The site on ankyrin repeat domain-containing 45, a protein from the carp family (Cyprinidae), featured a phenylalanine on a largely helical surface, with aliphatic and charged side chains around it. The binder was a nanobody.

Target sequence: MWGQLDTLKTLVELNADFQAINFRGEKAVDVARRYGKLDCAEYLAWAEAKQSLQAFIQDVRDVIADPEKVQGKLSKEDKTVCINTCSAKSDWIHNTKNATIQDFSEQKKHLEDVLAPILLKLNTQCEN

Starting nanobody: EVQLVESGGGLVQAGGSLRLSCVASGIGSSMLYAAWYRQPPGNERDWVATIRIVSTTYADSVKGRFTVSRDNAKNTLYLQMNSLEPEDTATYYCWDNFRNIWGQGTLVTVSS

Residues are numbered sequentially along each chain, not by an antibody scheme, and all mutations were in the nanobody. Every structure and binding outcome here was predicted, and none was measured.

## Step 1: positions 33 and 52

With p.Tyr33Ala/p.Arg52Ser, predicted binding was worse than for the starting design. The nanobody's Tyr33, in CDR1, had lain against target Phe56 and hydrogen-bonded to target Asp59, while its Arg52, in CDR2, had formed a salt bridge with the same aspartate. The variant could not be placed reliably. Two short side chains probably left Asp59 without partners, though the mutations could not be judged separately.

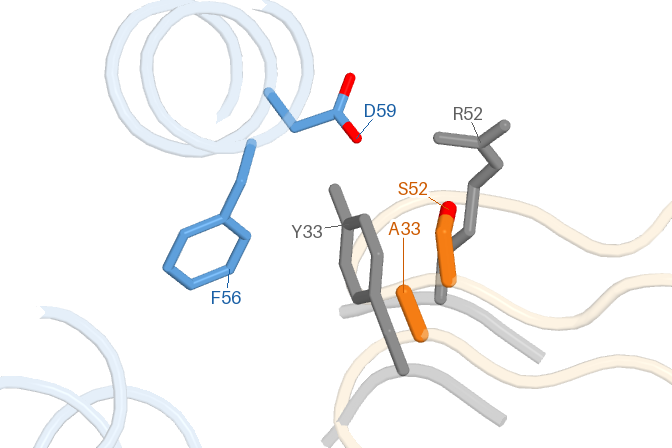
Close-up of p.Tyr33Ala/p.Arg52Ser by target Phe56 and Asp59, with old side chains gray, new ones orange and target residues blue. Here and below, any dashes link polar atoms that lie close in one sampled model; the text counts only contacts that most of the models share.

## Step 2: position 32

For p.Leu32Phe, the predicted outcome was a gain of affinity. The CDR1 leucine had rested on target Ala116, Leu119 and Leu120. Phenylalanine kept these contacts and also reached target Phe56, suggesting that a larger, aromatic side chain filled this hydrophobic patch better.

The nanobody shifted, bringing its Trp47 against target Phe23. Its Ser30 lost a hydrogen bond to target Glu112, and its Tyr33 gave up both the Phe56 contact and the Asp59 hydrogen bond. This variant became the current lead.

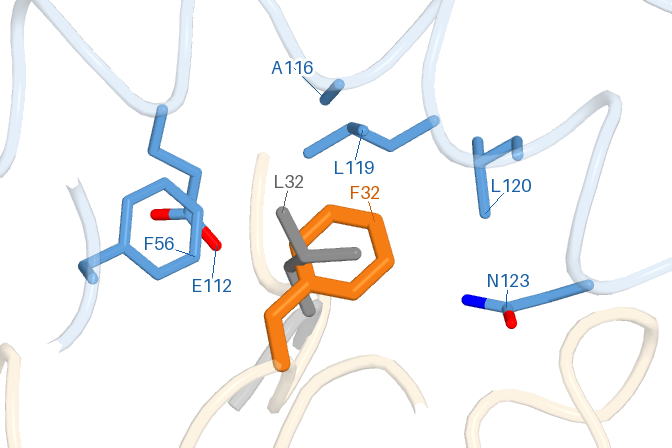
Close-up of p.Leu32Phe with target Phe56, Ala116, Leu119 and Leu120.

## Step 3: position 30

Applied to the current lead, p.Ser30Glu yielded a much looser binder in the predictions. The CDR1 serine had only grazed target Glu112 and Ala116, yet with glutamate there was no dependable model of the complex. A longer, negatively charged side chain beside Glu112 plausibly brought repulsion and crowding.

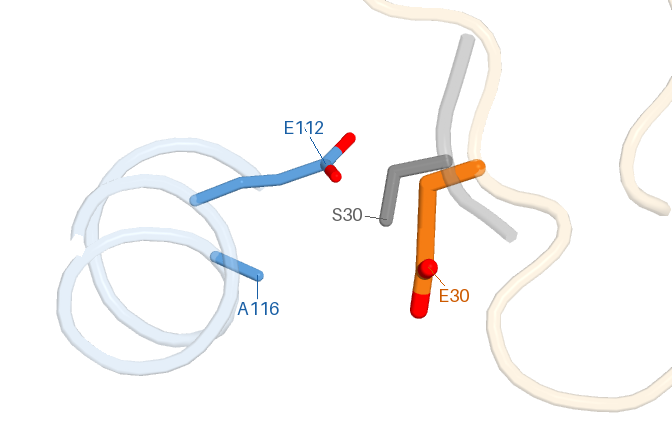
Close-up of p.Ser30Glu with target Glu112 and Ala116.

## Step 4: position 33

The p.Tyr33Asn variant was predicted to bind more weakly than the current lead. By this stage the nanobody's Tyr33 lay against target Phe18 and Ser52. With asparagine, the binding position became uncertain. Asparagine can form hydrogen bonds, but it lacks the reach and broad face of the ring, which may have been what mattered.

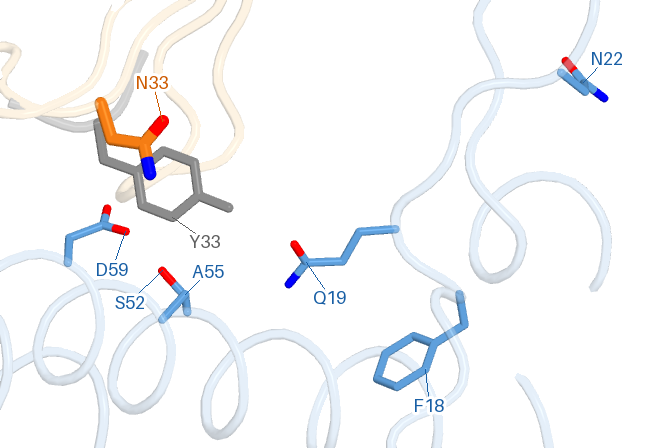
Close-up of p.Tyr33Asn with target Phe18, Ser52, Ala55 and Asp59.

## Step 5: positions 54 and 100

The effect of p.Val54Thr/p.Asn100Leu was to raise predicted affinity. In CDR2, threonine kept valine's contacts with target Val63 and Lys69 and added a hydrogen bond to the lysine, as a similarly shaped side chain with a hydroxyl can. In CDR3, Asn100 had made no consistent contact, whereas leucine settled against target Glu48 and Ala49. Either change could have produced the gain.

As the complex rearranged, the nanobody's Tyr33 met target Ala55, and the backbones of its Ile53 and Asn97 hydrogen-bonded to target Asp59 and Ser52, respectively. Its Arg52 lost the salt bridge to Asp59. Both mutations were carried forward.

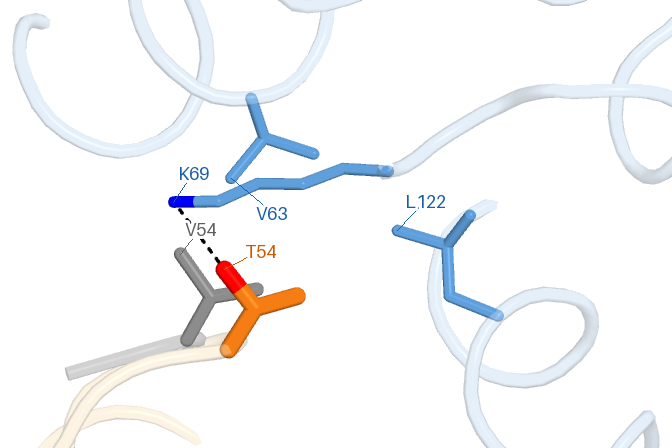
Close-up of p.Val54Thr with target Val63, Lys69 and Leu122.

## Step 6: positions 29 and 53

With p.Ser29Ala/p.Ile53Leu, predicted binding was better than for the current lead. CDR1 position 29 only brushed target Glu112, before and after. In CDR2, leucine kept isoleucine's backbone hydrogen bond to target Asp59 and its packing against Asp59, Val60, Val63 and Leu119, but no longer touched Phe56.

The nanobody moved again. Its Ser30 regained the hydrogen bond to target Glu112, its Tyr33 met target Ser52, and its framework Tyr37 met target Lys27, while its Phe32 left target Leu120. The mutated residues' own contacts did not explain the gain, which may have come from this reseating. Both mutations entered the current lead.

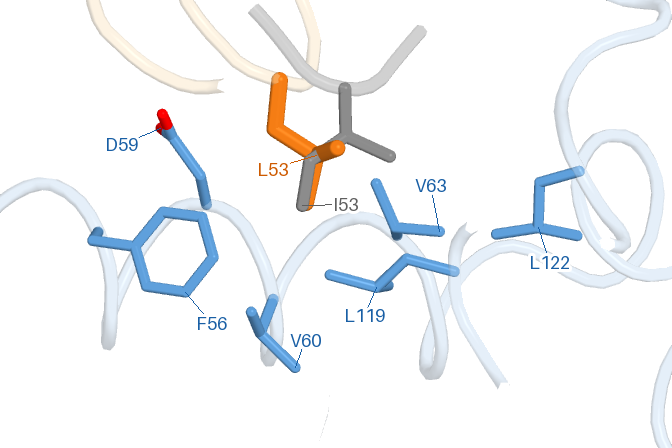
Close-up of p.Ile53Leu with target Phe56, Asp59, Val60, Val63 and Leu119.

## Step 7: positions 33 and 53

For p.Tyr33Gly/p.Leu53Met, the predicted outcome was a large loss of affinity. The nanobody's Tyr33 had covered target Ser52 and Ala55, where glycine held no lasting contact. Methionine retained leucine's packing and added target Phe56, but lost the backbone hydrogen bond to Asp59.

In the framework, Tyr37, Glu44 and Trp47 lost contacts with target Lys27, Arg34 and Gly25, respectively. New backbone hydrogen bonds from nanobody Arg45 to target Gly25 and Glu26 evidently did not compensate. Removing the ring was a plausible cause, but methionine could have contributed.

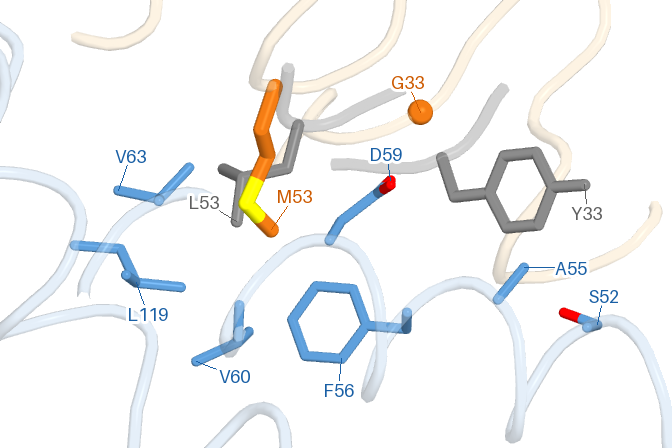
Close-up of p.Tyr33Gly/p.Leu53Met with target Ser52, Ala55, Phe56, Asp59 and Val60.

## Step 8: position 52

Applied to the current lead, p.Arg52Lys yielded a far looser predicted binder. In the lead, the nanobody's Arg52 again formed a salt bridge with target Asp59 and also hydrogen-bonded to the backbone of target Ala55. Lysine still touched Asp59 but made neither bond. The pose shifted and the same framework contacts as in step 7 were lost, although nanobody Phe32 regained target Leu120. Positive charge alone seemed insufficient, perhaps because arginine's broad guanidinium group could serve two partners at once.

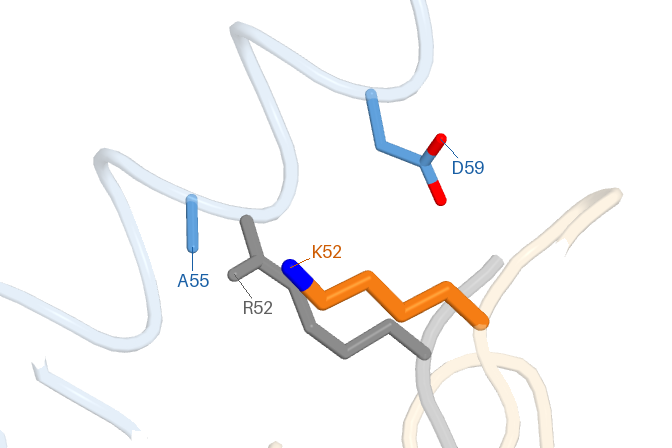
Close-up of p.Arg52Lys with target Ala55 and Asp59.

## Step 9: position 97

The p.Asn97His variant was a weaker predicted binder than the current lead. This CDR3 residue hydrogen-bonded to target Ser52 through its backbone, and histidine preserved that bond. The losses lay elsewhere, between nanobody Glu44 and target Arg34 and between nanobody Trp47 and target Gly25. The local contacts offered no explanation.

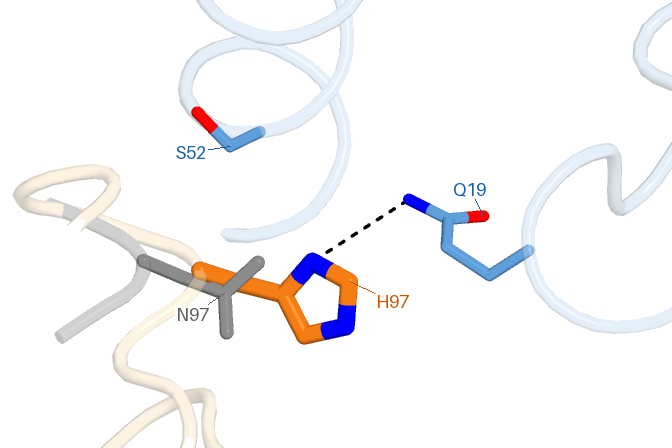
Close-up of p.Asn97His with target Gln19 and Ser52.

## Step 10: positions 97 and 98

The effect of p.Asn97Ser/p.Phe98Arg was to lower predicted affinity sharply. Next to the Asn97 bond to target Ser52, the nanobody's Phe98 had nestled against target Phe56, Lys108 and Glu112, with a backbone hydrogen bond to Lys108. No convincing complex emerged for the variant. Arginine might have paired with Glu112, but it replaced a nonpolar ring and put positive charge near Lys108. Serine's share of the loss was unknown.

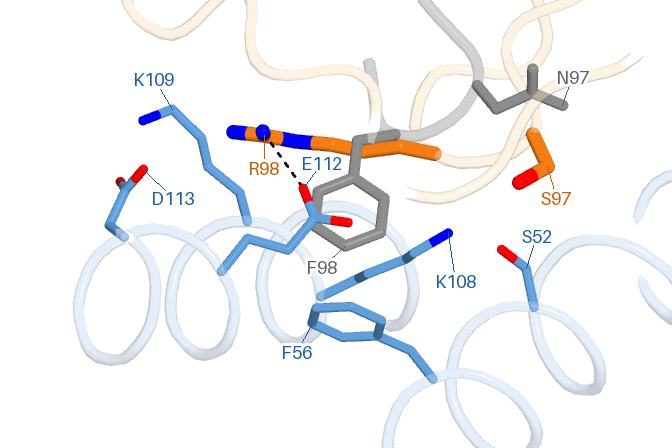
Close-up of p.Asn97Ser/p.Phe98Arg with target Ser52, Phe56, Lys108 and Glu112.

## Step 11: positions 54 and 100

With p.Thr54Leu/p.Leu100Val, predicted binding was far worse than for the current lead. The nanobody's Thr54 had by then settled against target Asp59 and Val63, and its Leu100 against target Glu48 and Ala49. The variant had no well-defined placement. Leucine may have been too bulky at 54, or valine too short at 100.

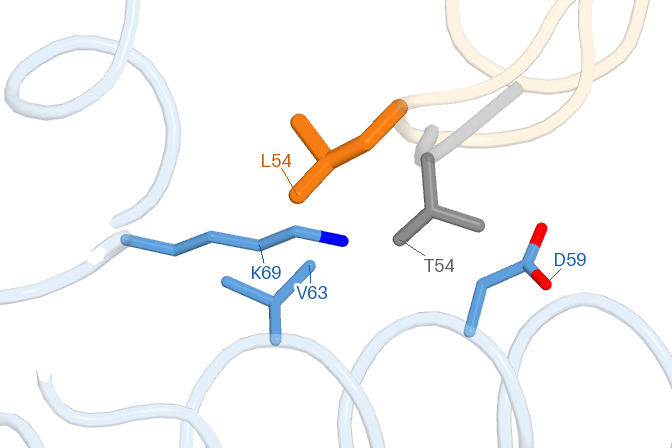
Close-up of p.Thr54Leu, with the variant laid onto the earlier design's pose, by target Asp59, Val63 and Lys69.

## Step 12: positions 32 and 52

For p.Phe32Leu/p.Arg52Leu, the predicted outcome was a steep loss of affinity. The nanobody gave up the ring that lay on target Phe56, Ala116 and Leu119, along with the arginine that bonded to target Ala55 and Asp59, and could no longer be positioned with confidence. Leucine can supply neither aromatic packing nor side-chain hydrogen bonds, so both changes were plausible causes.

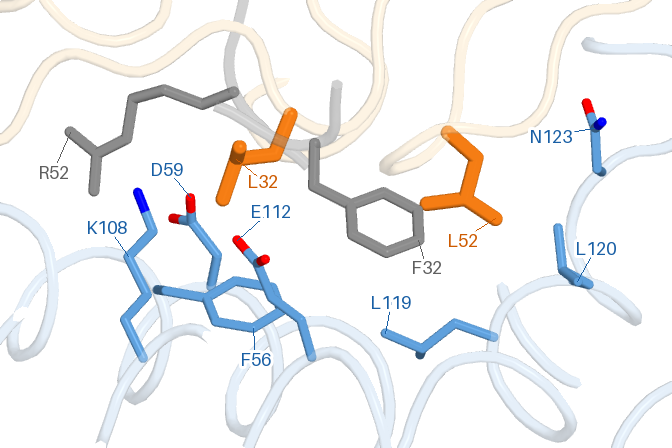
Close-up of p.Phe32Leu/p.Arg52Leu with target Phe56, Asp59, Leu119 and Leu120.

## Step 13: positions 33 and 97

Applied to the current lead, p.Tyr33Ile/p.Asn97Lys yielded a much looser binder in the model. Isoleucine touched target Phe56 and Asp59 instead of tyrosine's partners, Ser52 and Ala55. Lysine lost the backbone hydrogen bond to target Ser52 and only skimmed that residue and Gln19. In the altered pose, the nanobody's Ser30, Tyr37 and Glu44 also lost contacts. Together the mutations appeared to loosen the hold around target Ser52.

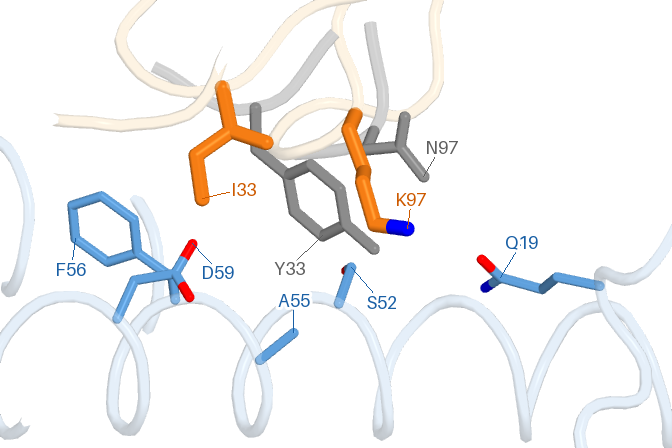
Close-up of p.Tyr33Ile/p.Asn97Lys with target Gln19, Ser52, Ala55, Phe56 and Asp59.

## Step 14: position 32

The p.Phe32Leu variant was predicted to bind far more weakly than the current lead. Leucine touched target Ala116 and Leu120 but missed Phe56 and Leu119, both of which phenylalanine had reached. The nanobody shifted, and although its Leu53 backbone gained a hydrogen bond to target Asn123, its Tyr33 and Tyr37 came away from their partners. This single reversal supported the reading of step 2 and showed that the loss in step 12 did not require the Arg52 mutation.

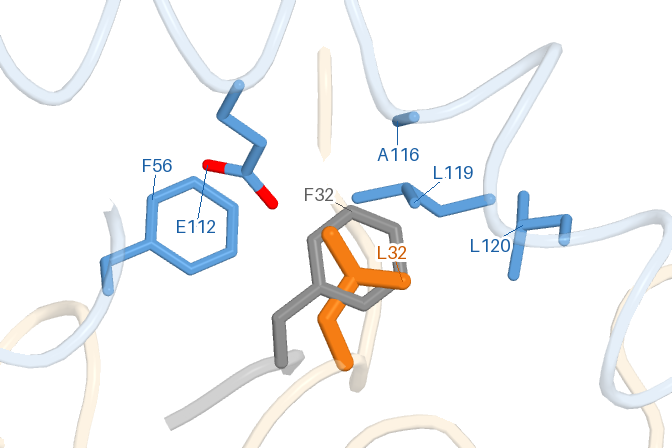
Close-up of p.Phe32Leu with target Phe56, Ala116, Leu119 and Leu120.

## Step 15: positions 52 and 98

The effect of p.Arg52Gln/p.Phe98Asp was to lower predicted affinity greatly. No trustworthy pose remained. Neutral glutamine could not reproduce the salt bridge to target Asp59, while aspartate removed the ring from target Phe56 and Lys108 and would have brought negative charge near Glu112. Either might have been enough.

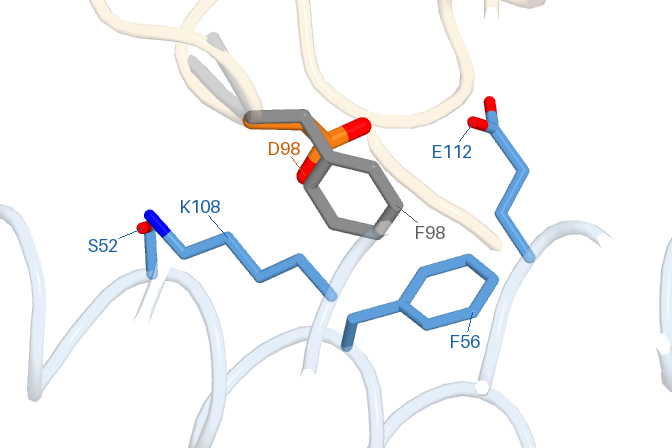
Close-up of p.Phe98Asp, with the variant laid onto the earlier design's pose, by target Phe56, Lys108 and Glu112.

## Step 16: position 98

With p.Phe98Tyr, predicted binding was far worse than for the current lead. Adding just a hydroxyl to the ring that sat among target Phe56, Lys108 and Glu112 left the nanobody without a reliable placement. The space may have been too tight for that group or lacked a partner for it. Aromatic character alone did not appear sufficient.

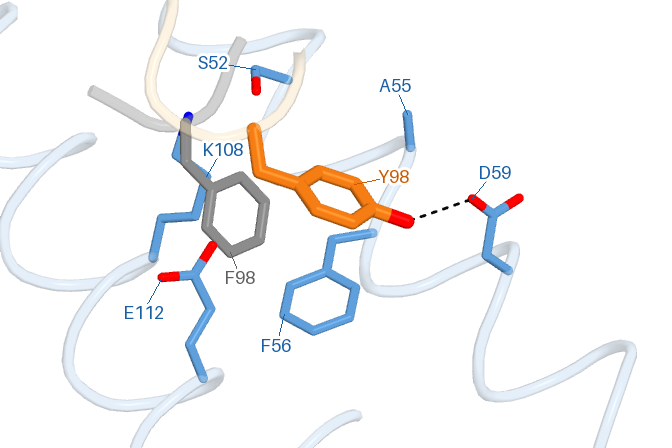
Close-up of p.Phe98Tyr with target Phe56, Lys108 and Glu112.

## Step 17: positions 53 and 100

For p.Leu53Ile/p.Leu100Phe, the predicted outcome was a large loss of affinity. Isoleucine kept contact with target Asp59, Val60 and Val63 and gained Phe56, but lost Leu119 and the backbone hydrogen bond to Asp59. Phenylalanine stayed on target Glu48 and traded Ala49 for Ser52. The nanobody's Phe32 regained target Leu120, while its Tyr33 left target Ser52 and its Trp47 left target Gly25. The new ring may have displaced Tyr33, though isoleucine's part could not be separated.

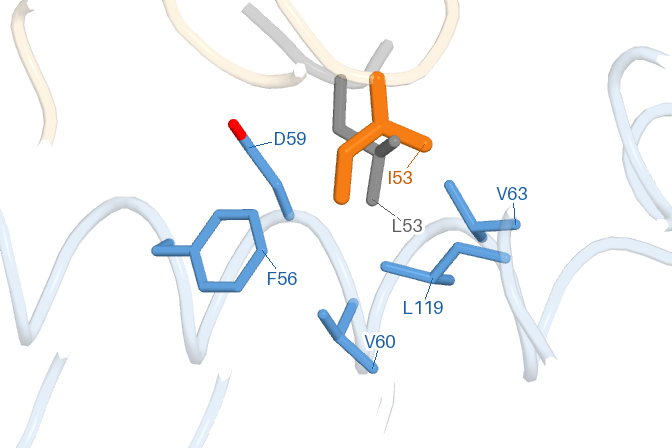
Close-up of p.Leu53Ile with target Phe56, Asp59, Val60, Val63 and Leu119.

## What the predictions favored

The best design came from step 6 and carried p.Ser29Ala/p.Leu32Phe/p.Ile53Leu/p.Val54Thr/p.Asn100Leu. Its predicted binding was far better than that of the start, with moderate confidence in the modelled interface.

Final nanobody: EVQLVESGGGLVQAGGSLRLSCVASGIGASMFYAAWYRQPPGNERDWVATIRLTSTTYADSVKGRFTVSRDNAKNTLYLQMNSLEPEDTATYYCWDNFRLIWGQGTLVTVSS

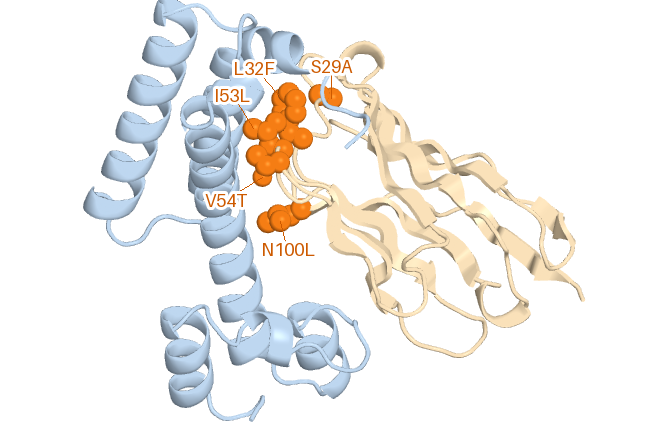
The final complex, with the target pale blue, the nanobody pale orange and side chains that differ from the start as orange spheres.

The predictions favored two nanobody phenylalanines against target Phe56, one at 32 extending to Ala116 and Leu119, and one at 98 beside Lys108 and Glu112. They also favored arginine at nanobody position 52, bridging target Asp59 and the Ala55 backbone, and tyrosine at 33, lying over target Ser52 and Ala55. Single mutations supported all four choices.

Around this core, the models preferred the nanobody's small, neutral Ser30 beside target Glu112 and its Asn97 by target Ser52. Leucine at 53 against target Val60, Val63 and Leu119, threonine at 54, leucine at 100 against target Glu48 and Ala49, and alanine at 29 were supported only in pairs. Framework contacts with target Gly25, Lys27 and Arg34 often disappeared in weaker predicted binders and seemed worth preserving.

The predictions argued against placing an acid at nanobody position 30, shrinking the side chain at 33, or putting a charge at 98. They also disfavored seemingly conservative swaps: leucine for Phe32, lysine for Arg52 and tyrosine for Phe98.